# Designing a nanobody against a nuclear transport factor 2 family protein

The target is a nuclear transport factor 2 family protein from Lachnoclostridium.

Target sequence: MLHTFIKDYYNTISFDRVEEWKEEALRDFFVRNAILFEYKDGIYHRKTIEEYVSEFTSLIKFHPECFEKGFQEKQVSVKIIENDIGMLVSSEYEKCYRISGKEIKEYGINNMSIVKEEGILKIACLIC

Starting nanobody, numbered sequentially along the chain: QVQLVESGGGLVQPGGSLRLSCAASGFISSIDYLYWVRQAPGKGPEWLSHMRVKDGSTKYTDSVKGRFTISRDNAKNTLYLQMNSLKPDDTAVYYCVALIWDGGPSFYWGQGTQVTVSS

In silico complex, binder last:
């Protein structure tokens, strides 16, 4: 079910303690050659899934103080368009973590193109 | 917006040395950390070293500690990686990466420079 897939995505990227982070689990949501774009200040920054996932691992390894109370991305809304050739998802989320003891809450949007690969749902493109 | 351009890669024999450069431009005053990251064929990225821009402090991963040195020329806005005692296992594309903390962390990657260590 596509709603369960999106819920599982947010649960996988989220963790209560840094020991729970598993980059392989997040990578498994994507096709091997997925295209990712991070949108910042009016500009799209293309990334591979390996680069995207390794950034989280790098933050945990080198900046663990940012995650003393964990890291959460929580689904706020979801819009789905499904047809014969694929699925499009636009999902608003709330991101929560801490910097120097100060709670940070941010809102974002994940736009996903989702395909079936061998009967399994995978993200082919993410704009975030 | 930050732009990062790496240079100085090439072919070198085992035991040799190379110095990589990373020229930074754009909103470079906002950069909090600068990293060297490498990716060997068929492997994920390996985050080797970083420098905290505010105070120049550095950290290294165990695989390169003692052999590689990160440094910065503030006048040229250039980050360097001095690589000594190179081994075939050091063969990879080397990337300069900037971290900006603006509310949350944002990473900016250069396009990379190839380093090949072989006899």
């Amino acid at each position: 079910m596509l709603h369960t897939f999106i819920k599982d995505y947010y649960n996988t990227i989220s963790f209560d303690r840094v020991e729970e982070w598993k980059e392989e689990a997040l990578r498994d949501f994507f096709v091997r050659n997925a295209i990712l774009f991070e949108y910042k200040d009016g500009i799209y920054h293309r990334k591979t899934i390996e680069e995207y996932v390794s950034e989280f691992t790098s933050l945990i390894k080198f900046h663990p103080e940012c995650f003393e109370k964990g890291f959460q991305e929580k689904q706020v809304s979801v819009k789905i368009i499904e047809n014969d050739i694929g699925m499009l998802v636009s999902s608003e989320y709330e991101k929560c973590y801490r910097i120097s003891g100060k709670e940070i809450k941010e809102y974002g949007i994940n736009n996903m193109s989702i395909v079936k690969e061998e009967g399994i749902l995978k993200i082919a493109c993410l704009i975030c | 917006q930050v732009q990062l351009v790496e240079s100085g890669g090439g072919l070198v024999q085992p035991g040799g040395s190379l110095r990589l450069s990373c020229a930074a431009s754009g909103f470079i005053s906002s950069i909090d950390y600068l990293y060297w990251v490498r990716q060997a064929p068929g492997k994920g990225p390996e985050w080797l070293s970083h420098m905290r821009v505010k105070d120049g402090s550095t950290k290294y991963t165990d695989s390169v500690k003692g052999r590689f040195t990160i440094s910065r020329d503030n006048a040229k806005n250039t980050l360097y990686l001095q690589m000594n005692s190179l081994k075939p296992d050091d063969t990879a594309v080397y990337y300069c990466v900037a971290l900006i903390w603006d509310g949350g962390p944002s990473f900016y990657w250069g396009q990379g420079t190839q380093v090949t260590v072989s006899s």

All structures and binding effects described here, however plausible, are computed predictions rather than measurements.

## The binder's CDR3 and CDR1 loops

Round 1. What does the replacement F107L do in the binder's CDR3?

Result: Predicted binding is much weaker than for the starting design, which remains the reference, meaning the best design so far. The binder's Phe107 rests against target Glu55 and Leu59, and its backbone hydrogen-bonds to target Lys47. The leucine variant cannot be placed reliably, suggesting that hydrophobicity alone is no substitute for the flat ring.

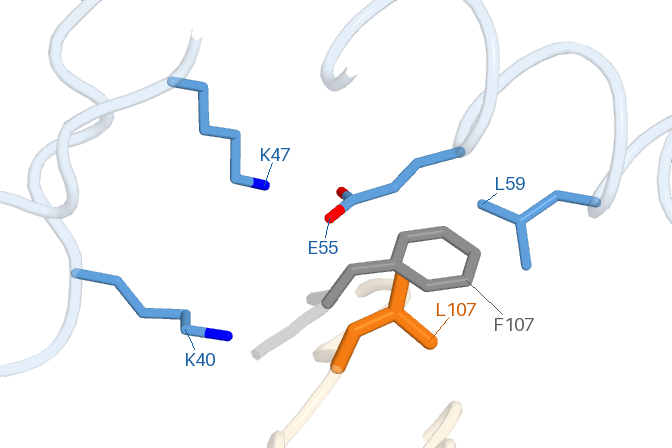
F107L near target Lys40, Lys47, Glu55 and Leu59, with the old side chain gray, the new one orange and target residues blue. In every panel, a dashed line is a polar contact in that particular model; the text goes by what most predictions agree on, which may be fewer bonds.

Round 2. How does Y33L in CDR1 fare together with G104P in CDR3?

Result: The pair is predicted to be strongly deleterious. In the reference, binder Tyr33 lies against target His63, and the backbone of binder Gly104 hydrogen-bonds to target Glu106. The variant has no dependable binding geometry. Proline may restrict a loop that needs glycine's freedom, but this round alone cannot separate the replacements.

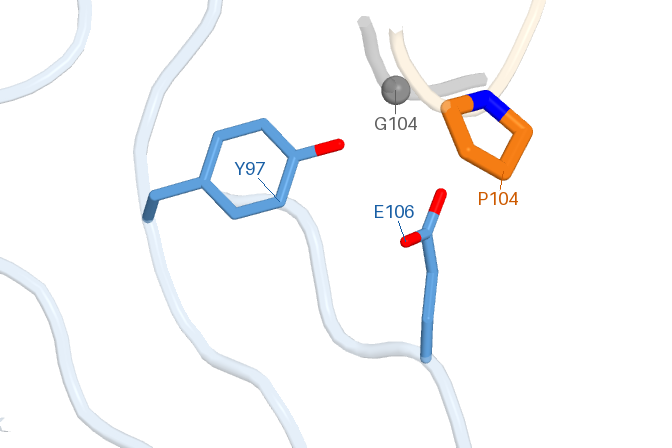
G104P beside target Tyr97 and Glu106.

Round 3. What happens with Y33L alone?

Result: The modelled interface deteriorates. Leucine still touches target His63, but hydrogen bonds disappear from binder Tyr35, Gly103 and Gly104 to target His63, Tyr97 and Glu106, respectively. Binder Asp102 also approaches the similarly charged target Asp41. The setback is smaller than in round 2, implying that proline adds harm there.

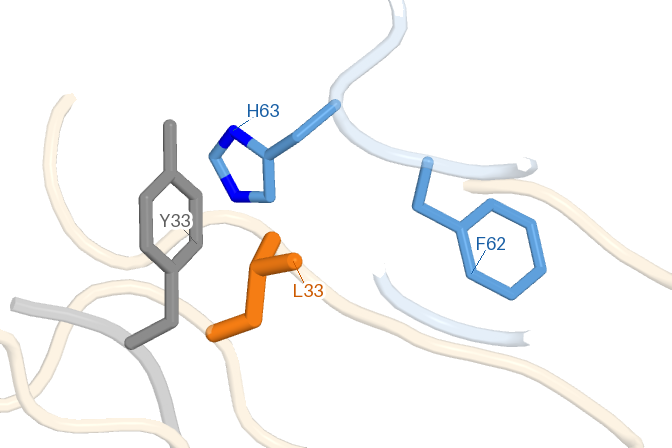
Y33L beside target Phe62 and His63.

Round 4. How does F107Y, which adds a hydroxyl to the ring, affect the complex?

Result: It is predicted to destabilize the complex greatly. The ring still meets target Glu55 and Leu59, but backbone hydrogen bonds to target Lys47 and Tyr97 are lost, while binder Lys59 gains one to the backbone of target Phe62. The hydroxyl may be hard to accommodate without shifting CDR3.

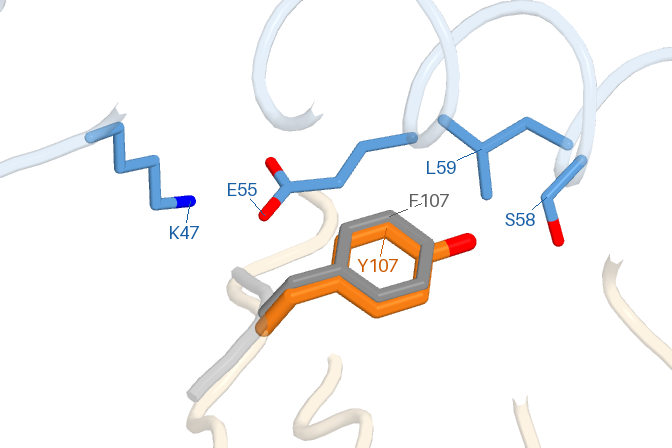
F107Y among target Lys47, Glu55, Ser58 and Leu59.

Round 5. What follows from combining D102E and P105F in CDR3?

Result: Predicted binding is stronger, and both replacements enter the reference. Binder Pro105 contacts target Leu59 and Tyr97; phenylalanine keeps these and reaches target Phe67 and Phe71 too. Binder Asp102 only grazes target Glu106, and glutamate finds no lasting partner. Filling an aromatic patch is the likelier explanation, although this round isolates neither change.

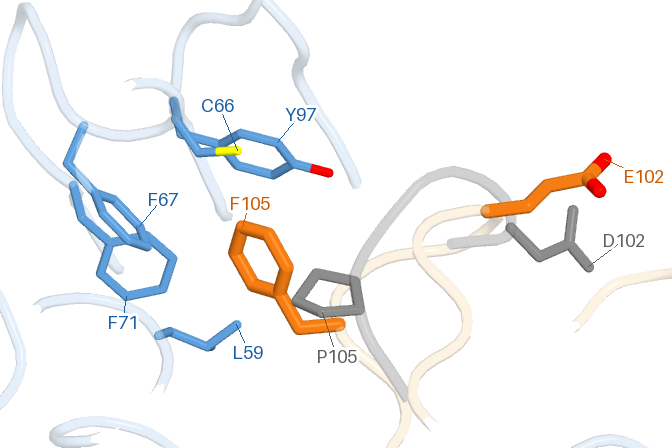
P105F and D102E, with target Leu59, Cys66, Phe67, Phe71 and Tyr97.

Round 6. What is the effect of a small amide in CDR3, F107N?

Result: The predicted effect is strongly negative. The model finds no trustworthy placement, so new contacts cannot be described. Short, polar asparagine probably cannot cover target Leu59 and the carbon portion of Glu55 as the ring does.

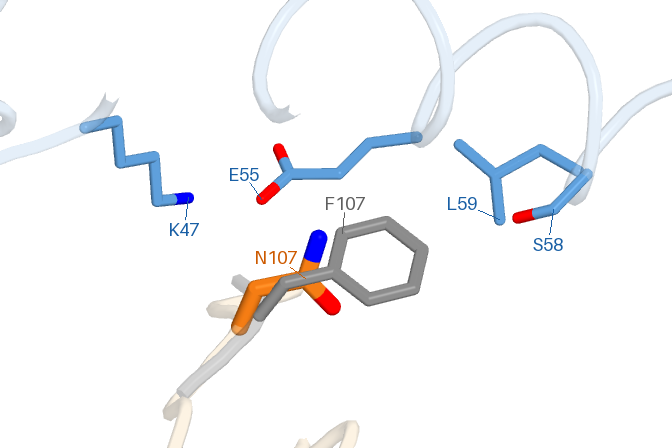
F107N laid onto the earlier design's pose, near target Lys47, Glu55, Ser58 and Leu59.

Round 7. What does adding a hydroxyl through F105Y do?

Result: The modelled interface improves, and Tyr105 joins the reference. Its ring retains target Leu59, Phe67 and Tyr97 but leaves Phe71. Binder Leu99 regains contact with target His63, while binder Gly104 loses its hydrogen bond to target Glu106. No hydrogen bond appears for the hydroxyl, so the contacts do not clearly explain the gain.

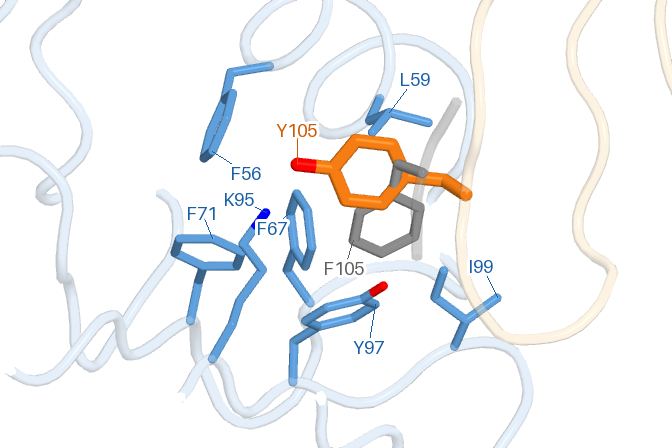
F105Y among target Leu59, Phe67, Phe71 and Tyr97.

Round 8. How does a different aromatic ring, F107H, fare?

Result: Predicted binding is far weaker. The reference's Phe107 covers target Glu55 and Leu59, with backbone hydrogen bonds to target Lys40 and Lys47, whereas the histidine variant's position is uncertain. Taken with leucine, tyrosine and asparagine, this suggests a site sensitive to both shape and polarity.

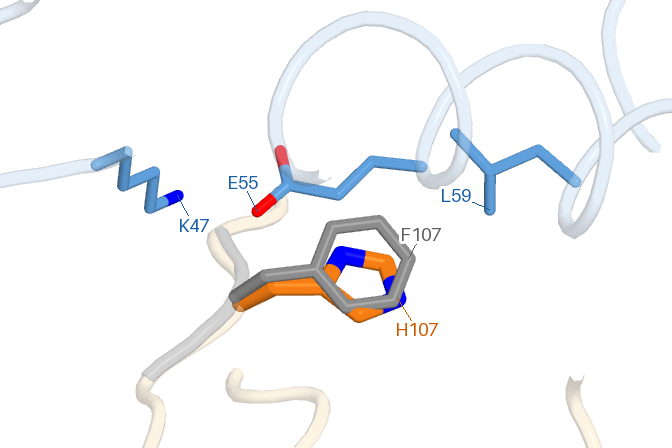
F107H superimposed on the earlier design's pose, near target Lys47, Glu55 and Leu59.

## Around target His63 and the strand residues Tyr97 to Glu106

Round 9. What happens when Y33R puts a positive charge in CDR1?

Result: The modelled interface deteriorates sharply. Arginine keeps tyrosine's contact with target His63 and even adds a hydrogen bond to it, but binder Tyr105 loses target Phe67. That loss may contribute, though it hardly accounts for the size of the effect. An added hydrogen bond does not guarantee a better design.

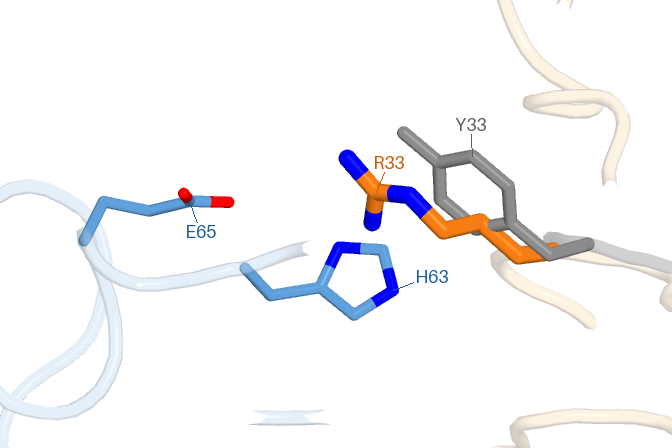
Y33R beside target His63 and Glu65.

Round 10. What comes of giving the CDR3 glycines side chains, with G103H and G104L?

Result: Together they are predicted to be highly deleterious. Both glycines only skim the target near Ile104 and Glu106. Histidine adds little contact, leucine settles against target Glu106, and binder Tyr105 parts from target Phe67. The added bulk may distort the loop, but neither replacement can be blamed individually.

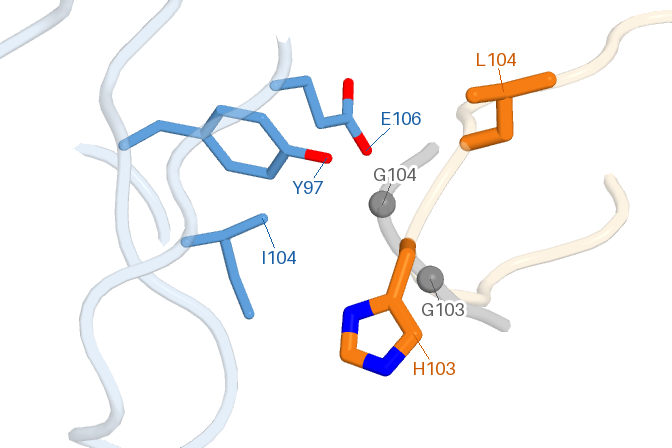
G103H and G104L near target Tyr97, Ile104 and Glu106.

Round 11. How does exchanging a ring for a long cation, Y105R, turn out?

Result: Much weaker binding is predicted. Arginine keeps target Leu59 but gives up Phe67 and Tyr97. Binder Phe107 and Tyr108 also lose their contacts with target Lys40, and binder Leu99 leaves target His63. A charged group seems poorly suited to this largely nonpolar patch.

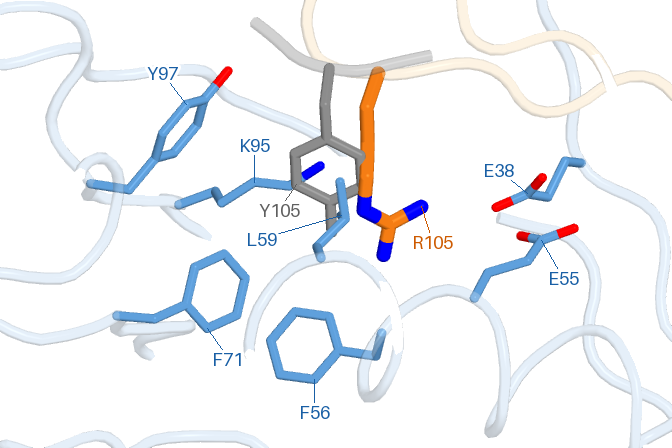
Y105R among target Phe56, Leu59, Phe71 and Tyr97.

Round 12. What does W101M, a slimmer side chain in CDR3, do?

Result: It is predicted to stabilize the complex and is carried into the reference. Binder Trp101 touches target Leu59, His63 and Ile99; methionine keeps Ile99 and trades the others for target Glu65. Its flexible, nonpolar chain may fit here more easily than the rigid indole, although the contacts alone do not establish why.

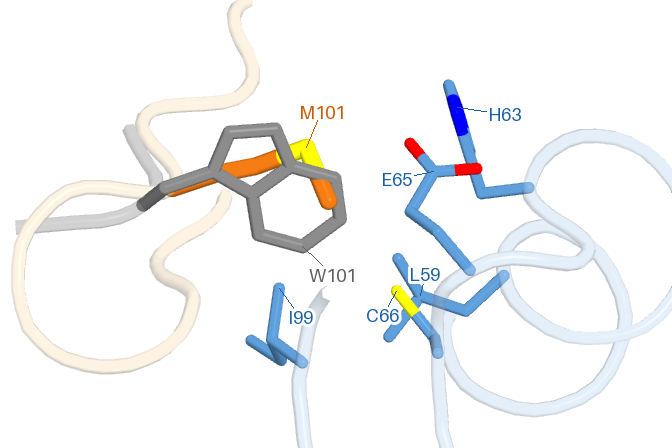
W101M near target Leu59, His63, Glu65 and Ile99.

Round 13. How does the complex respond to Y35R in CDR1?

Result: The predicted effect is negative. Like tyrosine, arginine hydrogen-bonds to target His63, and it adds a bond to target Ser58 and contact with Phe62. However, binder Leu99 separates from target Leu59 and His63, and binder Tyr105 from target Phe67. The local gains seem to cost more valuable CDR3 packing.

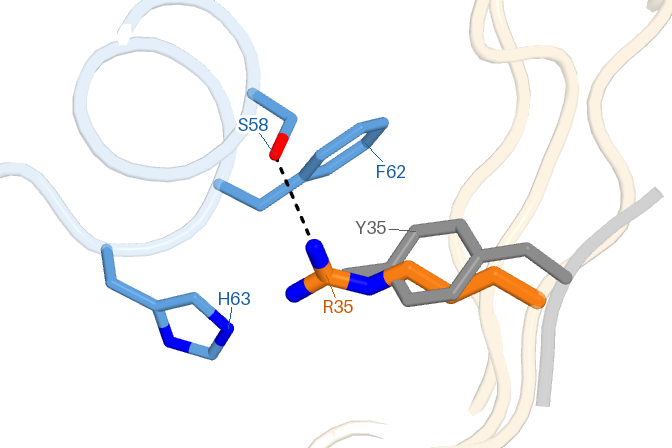
Y35R beside target Ser58, Phe62 and His63.

## The target's aromatic patch and its surroundings

Round 14. What do L99D and G104M do together in CDR3?

Result: The pair is predicted to destabilize the complex severely. Binder Leu99 sits against target Leu59 and His63, whereas aspartate scarcely reaches His63. Unlike glycine, methionine packs against target Leu59, Phe67, Phe71 and Tyr97, with backbone hydrogen bonds to Tyr97 and Glu106. Meanwhile, binder Tyr105 loses target Phe67, and binder Trp109 loses target Glu51. Burying an acid, competition for the aromatic patch, or both could be responsible.

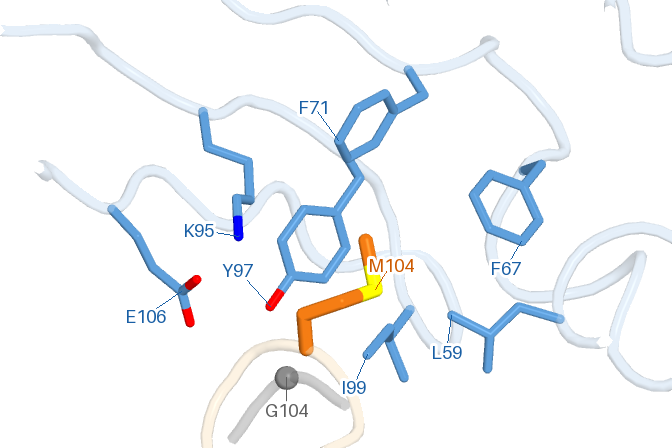
G104M among target Leu59, Phe67, Phe71, Tyr97 and Glu106.

Round 15. With Met101 now in the binder, what does Y105F do?

Result: Predicted binding is weaker. Phenylalanine preserves the contacts with target Leu59, Phe67 and Tyr97 and adds Cys66. The preference for tyrosine agrees with round 7, but again the contacts leave it unexplained.

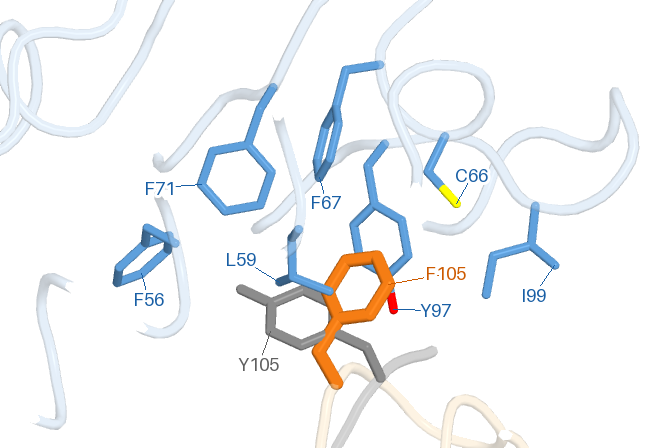
Y105F among target Leu59, Cys66, Phe67 and Tyr97.

Round 16. How does a neutral amide in CDR1, Y33Q, fare?

Result: The replacement is predicted to be deleterious. Glutamine touches target His63 as tyrosine does, and contacts elsewhere are unchanged, so no cause is evident. Since leucine and arginine also fall short, a broad aromatic face may be the better partner for this histidine.

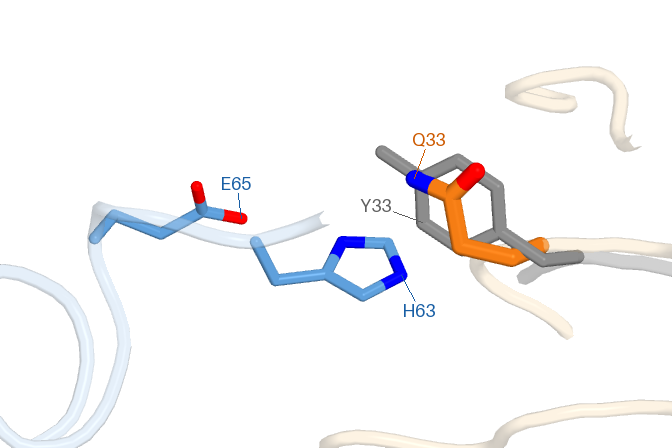
Y33Q beside target His63 and Glu65.

Round 17. What happens when Y105P restores the starting residue?

Result: The modelled interface deteriorates. Proline holds on to target Leu59 and Tyr97 but misses Phe67. New contacts from binder Met101 to target Cys66 and from binder Ser106 to target Lys40 apparently do not compensate. This supports the idea that a larger ring fills the patch better.

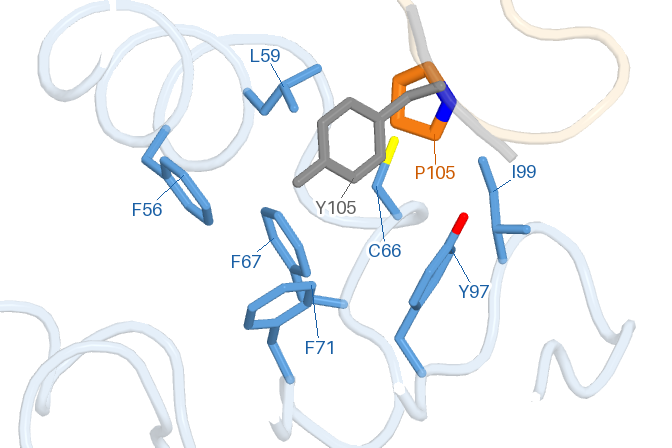
Y105P among target Leu59, Cys66, Phe67 and Tyr97.

Round 18. What is the effect of a short acidic side chain, Y105D?

Result: Predicted binding becomes far weaker. Of tyrosine's partners, aspartate retains only target Leu59. Binder Gly104 recovers its hydrogen bond to target Glu106, but binder Phe107 loses its bond to target Lys40, and binder Leu99 leaves target His63. Together with arginine, this suggests that the patch tolerates neither charge well.

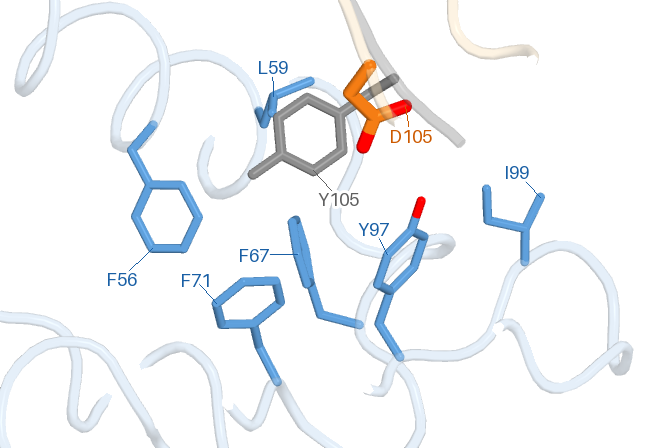
Y105D among target Leu59, Phe67, Phe71 and Tyr97.

## The whole interface

The best design is the reference from round 12, carrying W101M, D102E and P105Y relative to the start. Its predicted binding is much stronger than the starting nanobody's, and its interface is modelled with confidence.

Final sequence: QVQLVESGGGLVQPGGSLRLSCAASGFISSIDYLYWVRQAPGKGPEWLSHMRVKDGSTKYTDSVKGRFTISRDNAKNTLYLQMNSLKPDDTAVYYCVALIMEGGYSFYWGQGTQVTVSS

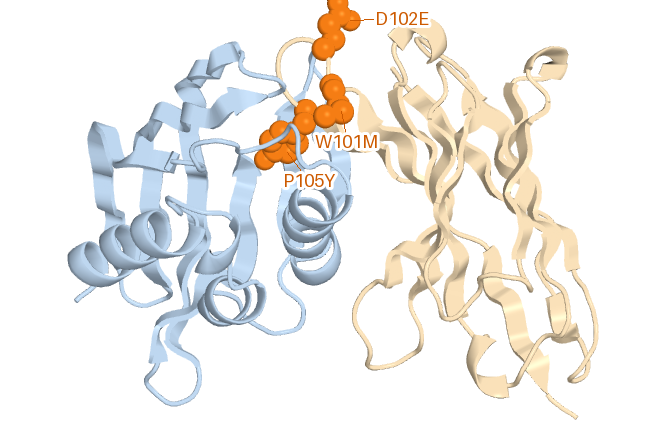
The final complex, with the target pale blue, the binder pale orange and the side chains that differ from the start as orange spheres.

The predictions favor a binder that surrounds target Leu59 with hydrophobic and aromatic CDR3 side chains. Binder position 107 prefers phenylalanine to every alternative tried. Position 105 prefers an aromatic ring, especially tyrosine, against target Phe67 and Tyr97, and position 101 does better with methionine than tryptophan beside target Ile99. Binder Glu102 has no demonstrated benefit of its own.

Around target His63, the favored design keeps binder Tyr33, Tyr35 and Leu99. Binder Pro45, Trp47, His50 and Trp109 meet the target's helical surface, and binder Tyr108 meets target Lys40 and His45, though these positions remain untested.

The predictions disfavor charge at binder position 105, arginine at 33 or 35, and, as a rule, changes that draw Tyr105 away from target Phe67. Keeping binder Gly103 and Gly104 also looks prudent, although the evidence comes only from paired replacements.